Scientist: The binder covers a largely helical surface on a HEAT-repeat domain protein from Burkholderiales, annotated as a lyase. Our starting design is an antibody Fv.

Target: MQEADNSKIRDLLWLNLQESEDDVRGEALMGLAFRKDKRIIPVLLELLDDDCRIFELNAAESIASPLLLERLNTIEKSVAGDDSIDSYWYRCLVDAIAKCSHTHIQEQPSLLGT

Starting design: VH: EVQLVESGGGLVQPGKSLKLSCEASGFDFSLHSMHWVRQAPGRGLESVAYIHAFIDKTKYADAVKGRFTVSRDNAKNLLFLQMNILKSEDTAMYYCARFDADAAYWGQGTMVTVSS VL: DIQMTQSPSSLPASLGDRVTINCQASQDIGEFLNWYQQKPGKAPKLLIYYADSLADGVPSRFSGSGSGRDSSFTISSLESEDIGSYYCQQTLSSFVTFGPGTKLEIK

Computed backbone of the complex, before any changes:
């Protein structure tokens, strides 16, 4: 995937989210997340669950939006301690939570006199 | 040009069923998530149901869960709302809608009246 | 579900007035908020998307702002064709929800 970013590239990737091919949609999702296209945040909230693909978790990590934190934490609580959960998948989930948490802290306004 | 046309509304008694249809044209229907939104006379807009374009996900307002079912036939460009166990509170204009990031498309609505 | 509230519920105003309508979400929705105008007997029309972006063909006297839980919608100089109801809509969740509406009346 090219690191180039402009509105035409994001528009093409956005159209590919509409493709019937699952891996084409996954690559488009990753490309938009890498480019910080916030339009994918509602898309990710739709797709993220305790059975989602690695694409969704990696895109969540890359877009790093605190708007995803409640959903990601809910998923983590639902799978915590479940030995049947794939360890790589769980690591991707934790990494996504960590990235979205760091962005949340950085976007909070400065404490006034406190 | 995007067009959405609802049909199937009418007068129905409480406890009965009704099935609404929405015919879509002017776009690739199979690629778009779709919505049913209703508006009781003199009242505000209320989302009723949502169906994703290609994954098996639907969502419903609490007031209609277990009674209403949204479905689609992508080959025929049709969206449906099966409404069971109708109540007087379900009386409303029902709109079929498509919501993009920067645009919204609505049908003209079909009126459902639940009255004895 | 993300619940939306609006204030005021009814807004009488004079031509030329600057009017403002407020919307609140039950949780942080970022900028994922739209504004609609609905004329009597018609389907709603999108005015503002993504909190502050003007939809195609919408006059520049309409504007929006906000992020997080709080958003506002402003008509800079009220015109007679602006009579109708106004609704905010959150778009963060795929199950979109609307505010209860504000009825704008011209005196």
């Amino acid at each position: 995937m090219q690191e180039a970013d402009n509105s035409k590239i994001r528009d093409l990737l956005w159209l590919n989210l509409q493709e019937s091919e699952d891996d084409v949609r996954g690559e488009a999702l990753m490309g938009l997340a890498f480019r910080k296209d916030k339009r994918i945040i509602p898309v990710l909230l739709e797709l993220l669950d305790d059975d989602c693909r690695i694409f969704e978790l990696n895109a969540a990590e890359s877009i790093a939006s605190p708007l995803l934190l409640e959903r990601l934490n809910t998923i983590e609580k639902s799978v915590a301690g479940d030995d049947s959960i794939d360890s790589y998948w769980y690591r991707c989930l934790v990494d996504a939570i960590a990235k979205c948490s760091h962005t949340h802290i950085q976007e909070q306004p400065s404490l006034l006199g406190t | 040009e995007v067009q959405l046309v609802e049909s199937g509304g009418g007068l129905v008694q409480p406890g009965k069923s009704l099935k609404l249809s929405c015919e879509a044209s002017g776009f690739d229907f199979s690629l778009h998530s779709m919505h049913w939104v209703r508006q009781a006379p003199g009242r505000g807009l209320e989302s009723v149901a949502y169906i994703h374009a290609f994954i098996d996900k639907t969502k419903y307002a609490d007031a209609v869960k277990g009674r209403f079912t949204v479905s689609r036939d992508n080959a025929k460009n049709l969206l449906f709302l099966q409404m069971n166990i109708l109540k007087s509170e379900d009386t409303a204009m029902y709109y079929c809608a498509r919501f993009d990031a920067d645009a919204a498309y609505w049908g003209q609505g079909t009126m459902v009246t639940v009255s004895s | 579900d993300i619940q939306m509230t609006q204030s005021p519920s009814s807004l009488p105003a004079s031509l030329g007035d600057r009017v403002t309508i407020n919307c609140q979400a039950s949780q942080d929705i970022g900028e994922f908020l739209n504004w609609y105008q609905q004329k009597p007997g018609k389907a709603p029309k999108l005015l503002i998307y993504y909190a502050d972006s003007l939809a195609d063909g919408v006059p520049s006297r309409f504007s929006g702002s906000g992020s997080g839980r709080d958003s506002s919608f402003t008509i800079s100089s009220l015109e007679s064709e602006d009579i109708g109801s106004y609704y905010c809509q959150q778009t963060l969740s795929s199950f979109v929800t609307f505010g209860p509406g504000t009825k704008l009346e011209i005196k």

What does that surface offer?

Colleague: A hydrophobic patch of Ile41, Pro42, Leu45 and Leu67 lies against VL Phe32 and VL Leu92. The target's Glu46 meets VH Tyr50, VH His52, VH Lys57 and VL Ser94, while its Gln18 and Arg25 touch VH loops. Numbering is sequential along each chain, and residues without VH or VL belong to the target. All structures and binding effects here are computed, and would take experiments to confirm.

Scientist: What happens with VH phenylalanine 99 to leucine?

Colleague: Predicted affinity is about the same, so the starting design remains the incumbent, our best so far. Neither side chain keeps a steady hold on the target from this CDR-H3 position. VL Tyr50 picks up packing against Arg39, to no evident benefit.

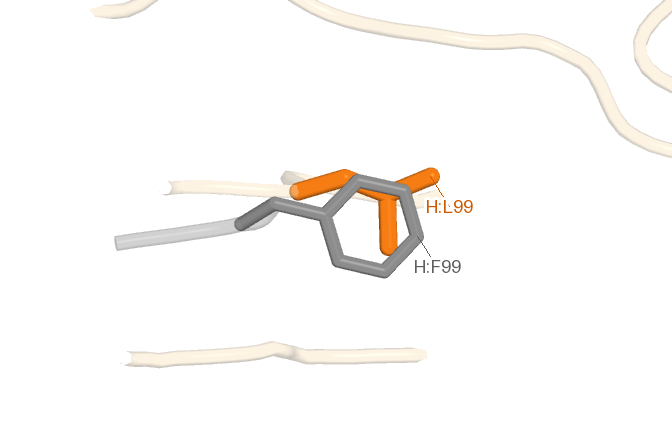
VH phenylalanine 99 to leucine, with no target residue close enough to draw; close-ups show old side chains in gray, new ones in orange and target residues in blue. Throughout, dashed lines are the polar contacts of just the one model drawn; only those that persist from model to model count as bonds in the text.

Scientist: How about VL aspartate 28 to valine, isoleucine 29 to glycine and serine 94 to lysine together?

Colleague: That design comes out behind in the prediction. VL Val28 only grazes Leu67, where the aspartate packs against it. VL Lys94 lies against Pro42 and Glu46 but lacks the serine's hydrogen bond to Glu46, although VH His52 gains one. Glycine may also loosen CDR-L1, but the three effects cannot be separated.

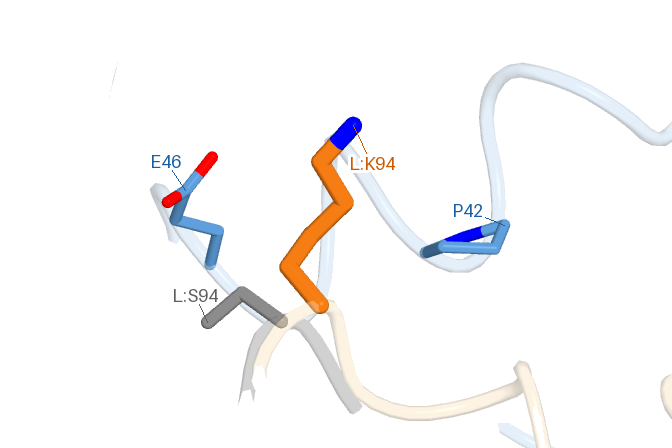
VL serine 94 to lysine, with the target's Pro42 and Glu46.

Scientist: And VH leucine 31 to threonine and lysine 57 to tyrosine, with VL aspartate 28 to phenylalanine?

Colleague: A large predicted loss. VH Lys57, in CDR-H2, hydrogen-bonds to the Glu46 backbone and forms a salt bridge with Asp49, whereas tyrosine merely packs on Glu46. The other two positions keep their partners, Gln18 and Leu67, and VL Glu31 gains a salt bridge to Lys38. Lost polar contacts or poorly fitting rings could contribute, but no mutation is isolated.

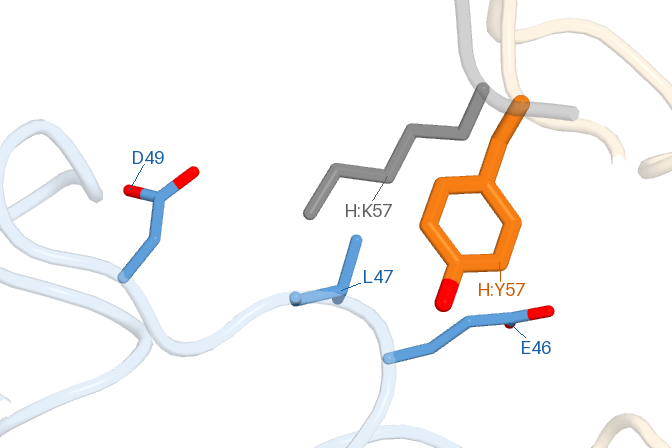
VH lysine 57 to tyrosine, with the target's Glu46, Leu47 and Asp49.

Scientist: What does VL glycine 30 to valine do alone?

Colleague: It is expected to hurt. Valine packs on Leu67, which glycine hardly reaches, but VL Asp28 and VL Phe32 both lose their packing there. The branched side chain seems to displace its CDR-L1 neighbours, so the new contact comes at their expense.

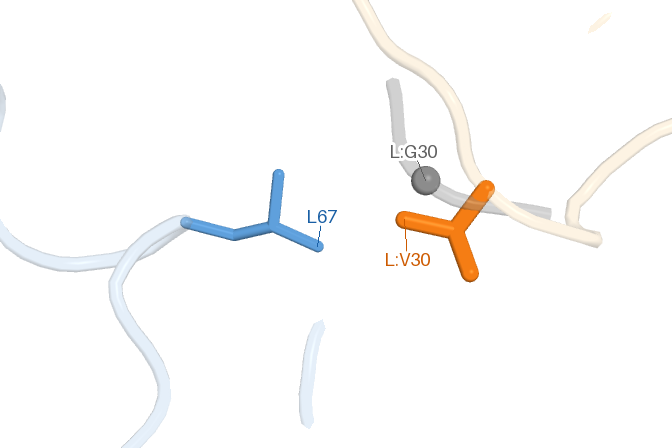
VL glycine 30 to valine, with the target's Leu67.

Scientist: What about VL leucine 92 to valine, in CDR-L3?

Colleague: Predicted affinity is lower. Leucine rests against Leu45 and Leu67, while valine just brushes Pro42 and Leu45. The hydrogen bond from VL Ser94 to Glu46 also disappears. Both side chains are hydrophobic, so leucine's longer reach probably matters.

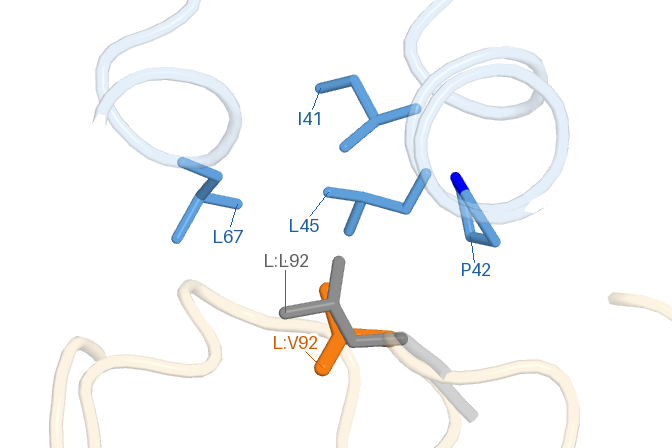
VL leucine 92 to valine, with the target's Ile41, Pro42, Leu45 and Leu67.

Scientist: Does VH histidine 32 to tyrosine change anything?

Colleague: It is predicted to be harmless, with no gain either. Both rings only skim Gln18 from CDR-H1, and the incumbent stays.

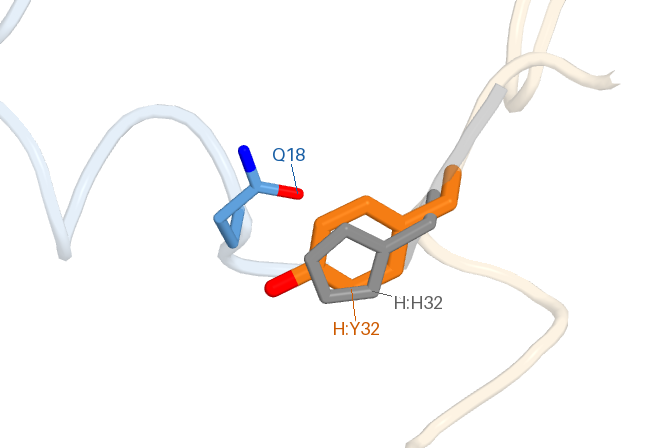
VH histidine 32 to tyrosine, with the target's Gln18.

Scientist: Take VH tyrosine 50 to tryptophan, with VL isoleucine 29 to serine and phenylalanine 32 to tyrosine.

Colleague: Together they are predicted to be harmful. VL Tyr32 keeps the hydrophobic contacts and adds a hydrogen bond to the Lys38 backbone, while VL Glu31 forms a salt bridge with Lys38. However, VH Trp50 and VH His52 no longer pack on Glu46. That may outweigh the gains, or VL Ser29 may support its loop less well than isoleucine, though both scarcely touch Leu67.

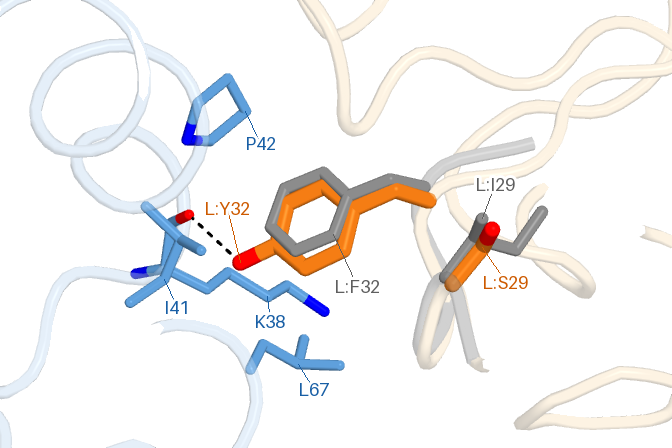
VL phenylalanine 32 to tyrosine and isoleucine 29 to serine, with the target's Lys38, Ile41, Pro42 and Leu67.

Scientist: And VH leucine 31 to phenylalanine?

Colleague: The prediction is essentially level. Leucine packs on Gln18, while the ring lightly touches Gln18 and Ser20. That suggests this CDR-H1 contact contributes little, and we keep the leucine.

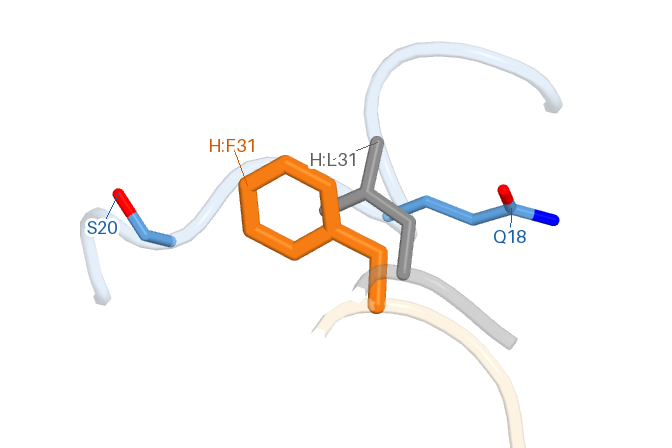
VH leucine 31 to phenylalanine, with the target's Gln18 and Ser20.

Scientist: What about VL glutamate 31 to aspartate?

Colleague: That is a predicted gain, and it becomes the incumbent. Glutamate has no steady partner in the starting design, whereas aspartate forms a salt bridge with Lys38. The shorter, less flexible side chain may hold the same charge in a better place. Elsewhere, VH Phe54 gains packing on Leu17 and Gln18, and VL Ser94 replaces VH Tyr50 in packing on Glu46.

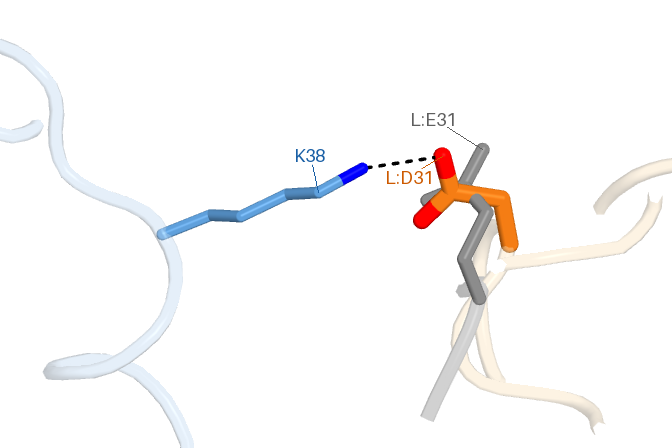
VL glutamate 31 to aspartate, with the target's Lys38.

Scientist: From there, how does VH alanine 101 to tyrosine fare?

Colleague: Predicted affinity hardly moves, so alanine stays. It already packs on Arg39 from CDR-H3, and the much larger tyrosine finds no further partner.

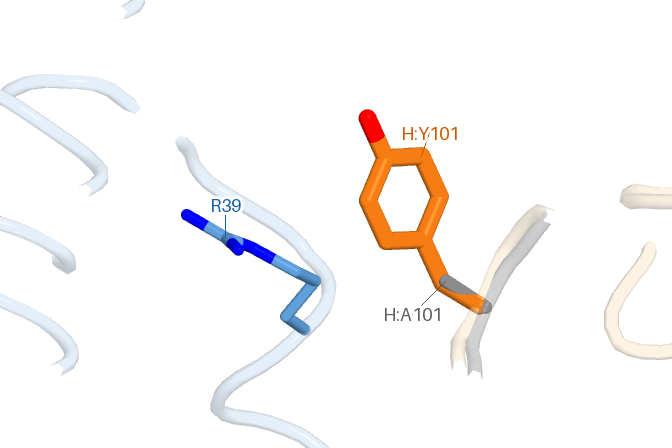
VH alanine 101 to tyrosine, with the target's Arg39.

Scientist: And VH alanine 53 to asparagine?

Colleague: It comes out ahead in the prediction and is carried forward. Alanine has no steady contact, and asparagine only just reaches Gln18. Meanwhile, VH Tyr50 packs on Glu46 again and hydrogen-bonds to it, though packing on Leu17 and Leu47 is lost, as is that of VL Ser94. The benefit may come from a slight repositioning of CDR-H2.

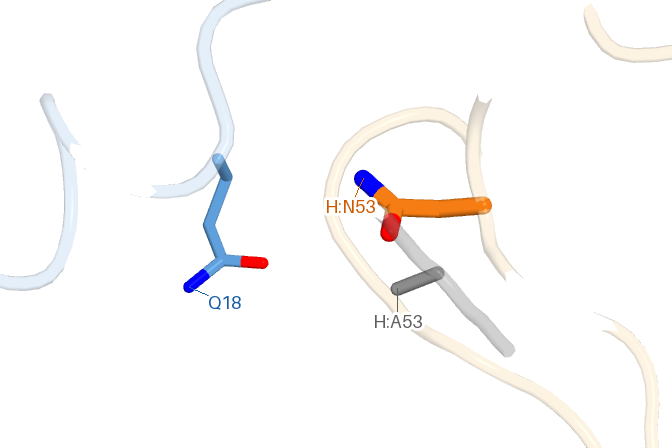
VH alanine 53 to asparagine, with the target's Gln18.

Scientist: Suppose we combine VH aspartate 28 to threonine, lysine 57 to arginine and alanine 101 to leucine.

Colleague: Predicted affinity is lower than the incumbent's. VH Arg57 keeps the hydrogen bond to the Glu46 backbone and adds a salt bridge to its side chain. VH Leu101 reaches Pro42 as well as Arg39, and VH position 28 has no steady contact either way. These contacts look favorable and do not explain the loss.

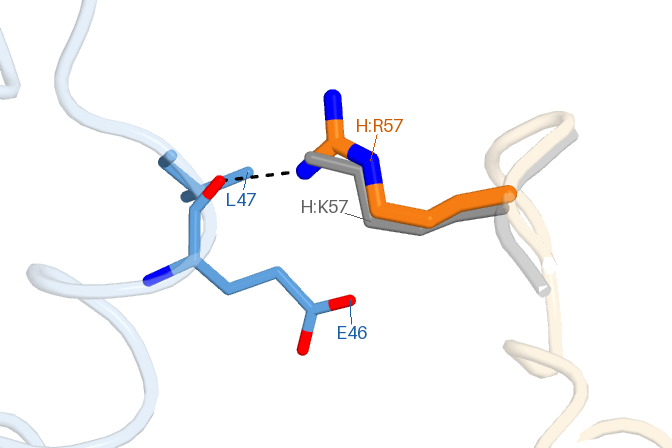
VH lysine 57 to arginine, with the target's Glu46 and Leu47.

Scientist: What about VH asparagine 53 back to alanine and alanine 101 to glutamate, plus VL threonine 91 to isoleucine?

Colleague: The combination is expected to hurt. VH Glu101 still packs on Arg39 but brings a negative charge near Asp37. VH Tyr50 loses its hold on Glu46, and VH Phe54 trades Arg25 for Leu17 and Val43. VL Ile91, like threonine, only grazes Pro42. Repulsion and the reversal at VH position 53 are both plausible causes.

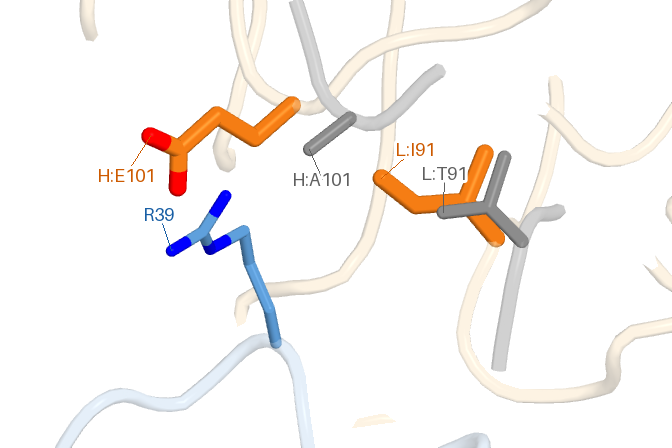
VH alanine 101 to glutamate and VL threonine 91 to isoleucine, with the target's Arg39.

Scientist: How does VL alanine 55 to lysine do?

Colleague: It is neutral in the prediction and is not kept. Neither residue engages the target from this part of CDR-L2.

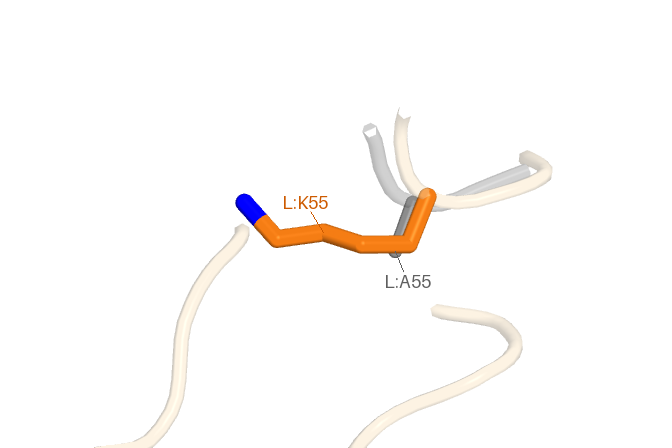
VL alanine 55 to lysine, with no target residue close enough to draw.

Scientist: And VL aspartate 31 to asparagine?

Colleague: A predicted loss. The salt bridge to Lys38 gives way to a faint touch. Asparagine is nearly the same size but uncharged, which points to the charge as important. Together with the glutamate result, this suggests that both charge and length count.

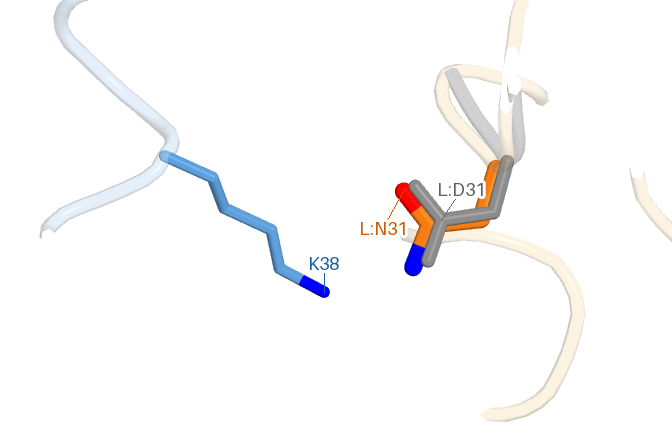
VL aspartate 31 to asparagine, with the target's Lys38.

Scientist: What about VH lysine 57 to leucine, with VL phenylalanine 95 to proline and valine 96 to threonine?

Colleague: Predicted affinity is higher, and all three pass into the incumbent. VH Leu57 packs on Glu46 without the lysine's backbone hydrogen bond, so that bond appears dispensable here. VH His52 gains a hydrogen bond to Glu46, VH Phe54 packs on Leu17, and VH Leu31 reaches Glu19. Neither VL position has a steady target contact before or after, though proline might stiffen CDR-L3. The credit belongs to the set.

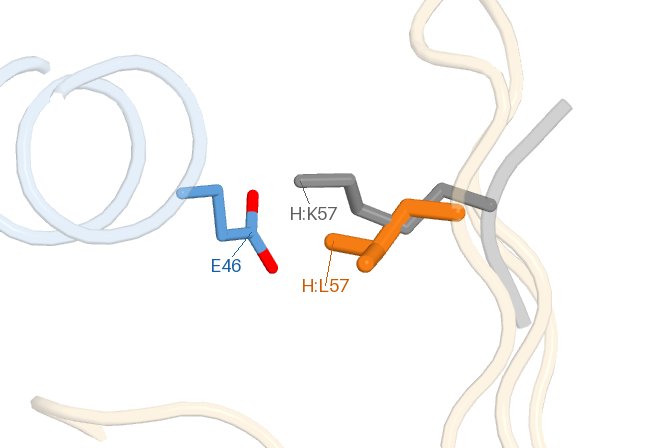
VH lysine 57 to leucine, with the target's Glu46.

Scientist: On this background, what does VH histidine 32 to tyrosine do?

Colleague: Again, predicted affinity is about unchanged. Neither ring has a steady target contact now, and histidine stays.

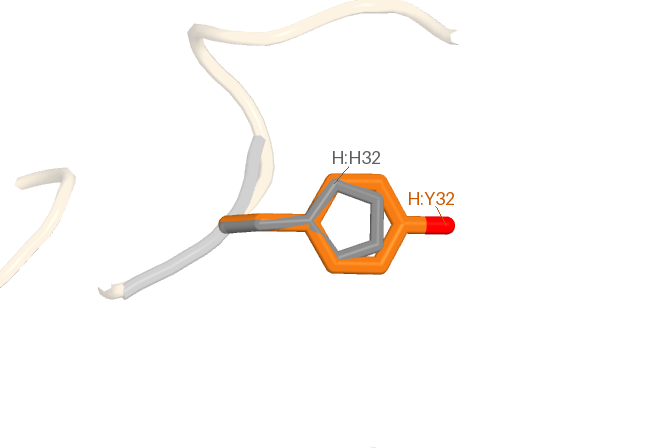
VH histidine 32 to tyrosine, with no target residue close enough to draw.

Scientist: Which design is best overall?

Colleague: The one carrying VH Asn53 and Leu57 with VL Asp31, Pro95 and Thr96. Its predicted affinity is far higher than the starting design's, and its interface is modelled with confidence.

Final design: VH: EVQLVESGGGLVQPGKSLKLSCEASGFDFSLHSMHWVRQAPGRGLESVAYIHNFIDLTKYADAVKGRFTVSRDNAKNLLFLQMNILKSEDTAMYYCARFDADAAYWGQGTMVTVSS VL: DIQMTQSPSSLPASLGDRVTINCQASQDIGDFLNWYQQKPGKAPKLLIYYADSLADGVPSRFSGSGSGRDSSFTISSLESEDIGSYYCQQTLSSPTTFGPGTKLEIK

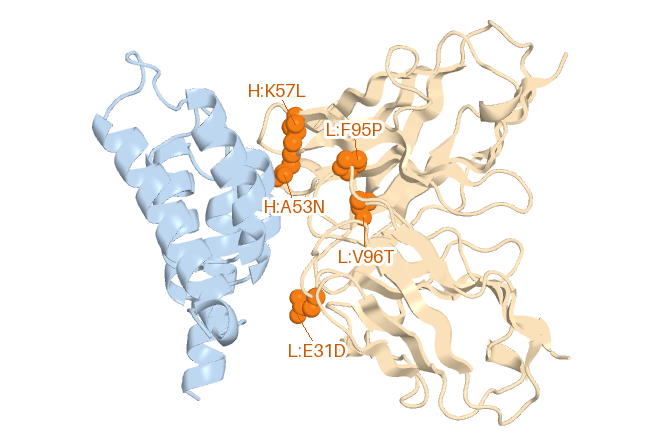
The whole final complex, with the target in pale blue, the binder in pale orange and side chains that differ from the start as orange spheres.

Scientist: So what does this target want from a binder?

Colleague: The predictions favor hydrogen-bond donors around Glu46, supplied by VH Tyr50, VH His52 and VL Ser94, with VH Ile55 and VH Leu57 packing alongside. They favor hydrophobic cover for Ile41, Pro42, Leu45 and Leu67, from the ring of VL Phe32 and the full reach of VL Leu92. Lys38 is best met by a short acid, VL Asp31. On the VH side, Asn53 hydrogen-bonds to the target's Gln18 in the final model, and the aromatic VH Phe54 spans Leu17, Gln18 and Arg25.

The predictions disfavor valine in place of VL Gly30 or VL Leu92, and removing the charge of VL Asp31. An acid at VH position 101, near Asp37, is suspect, though it appears only in combination. Larger rings at VH positions 31, 32 and 101 bring no predicted gain, and a new contact is of doubtful value when it disturbs the hold on Glu46 or the hydrophobic patch.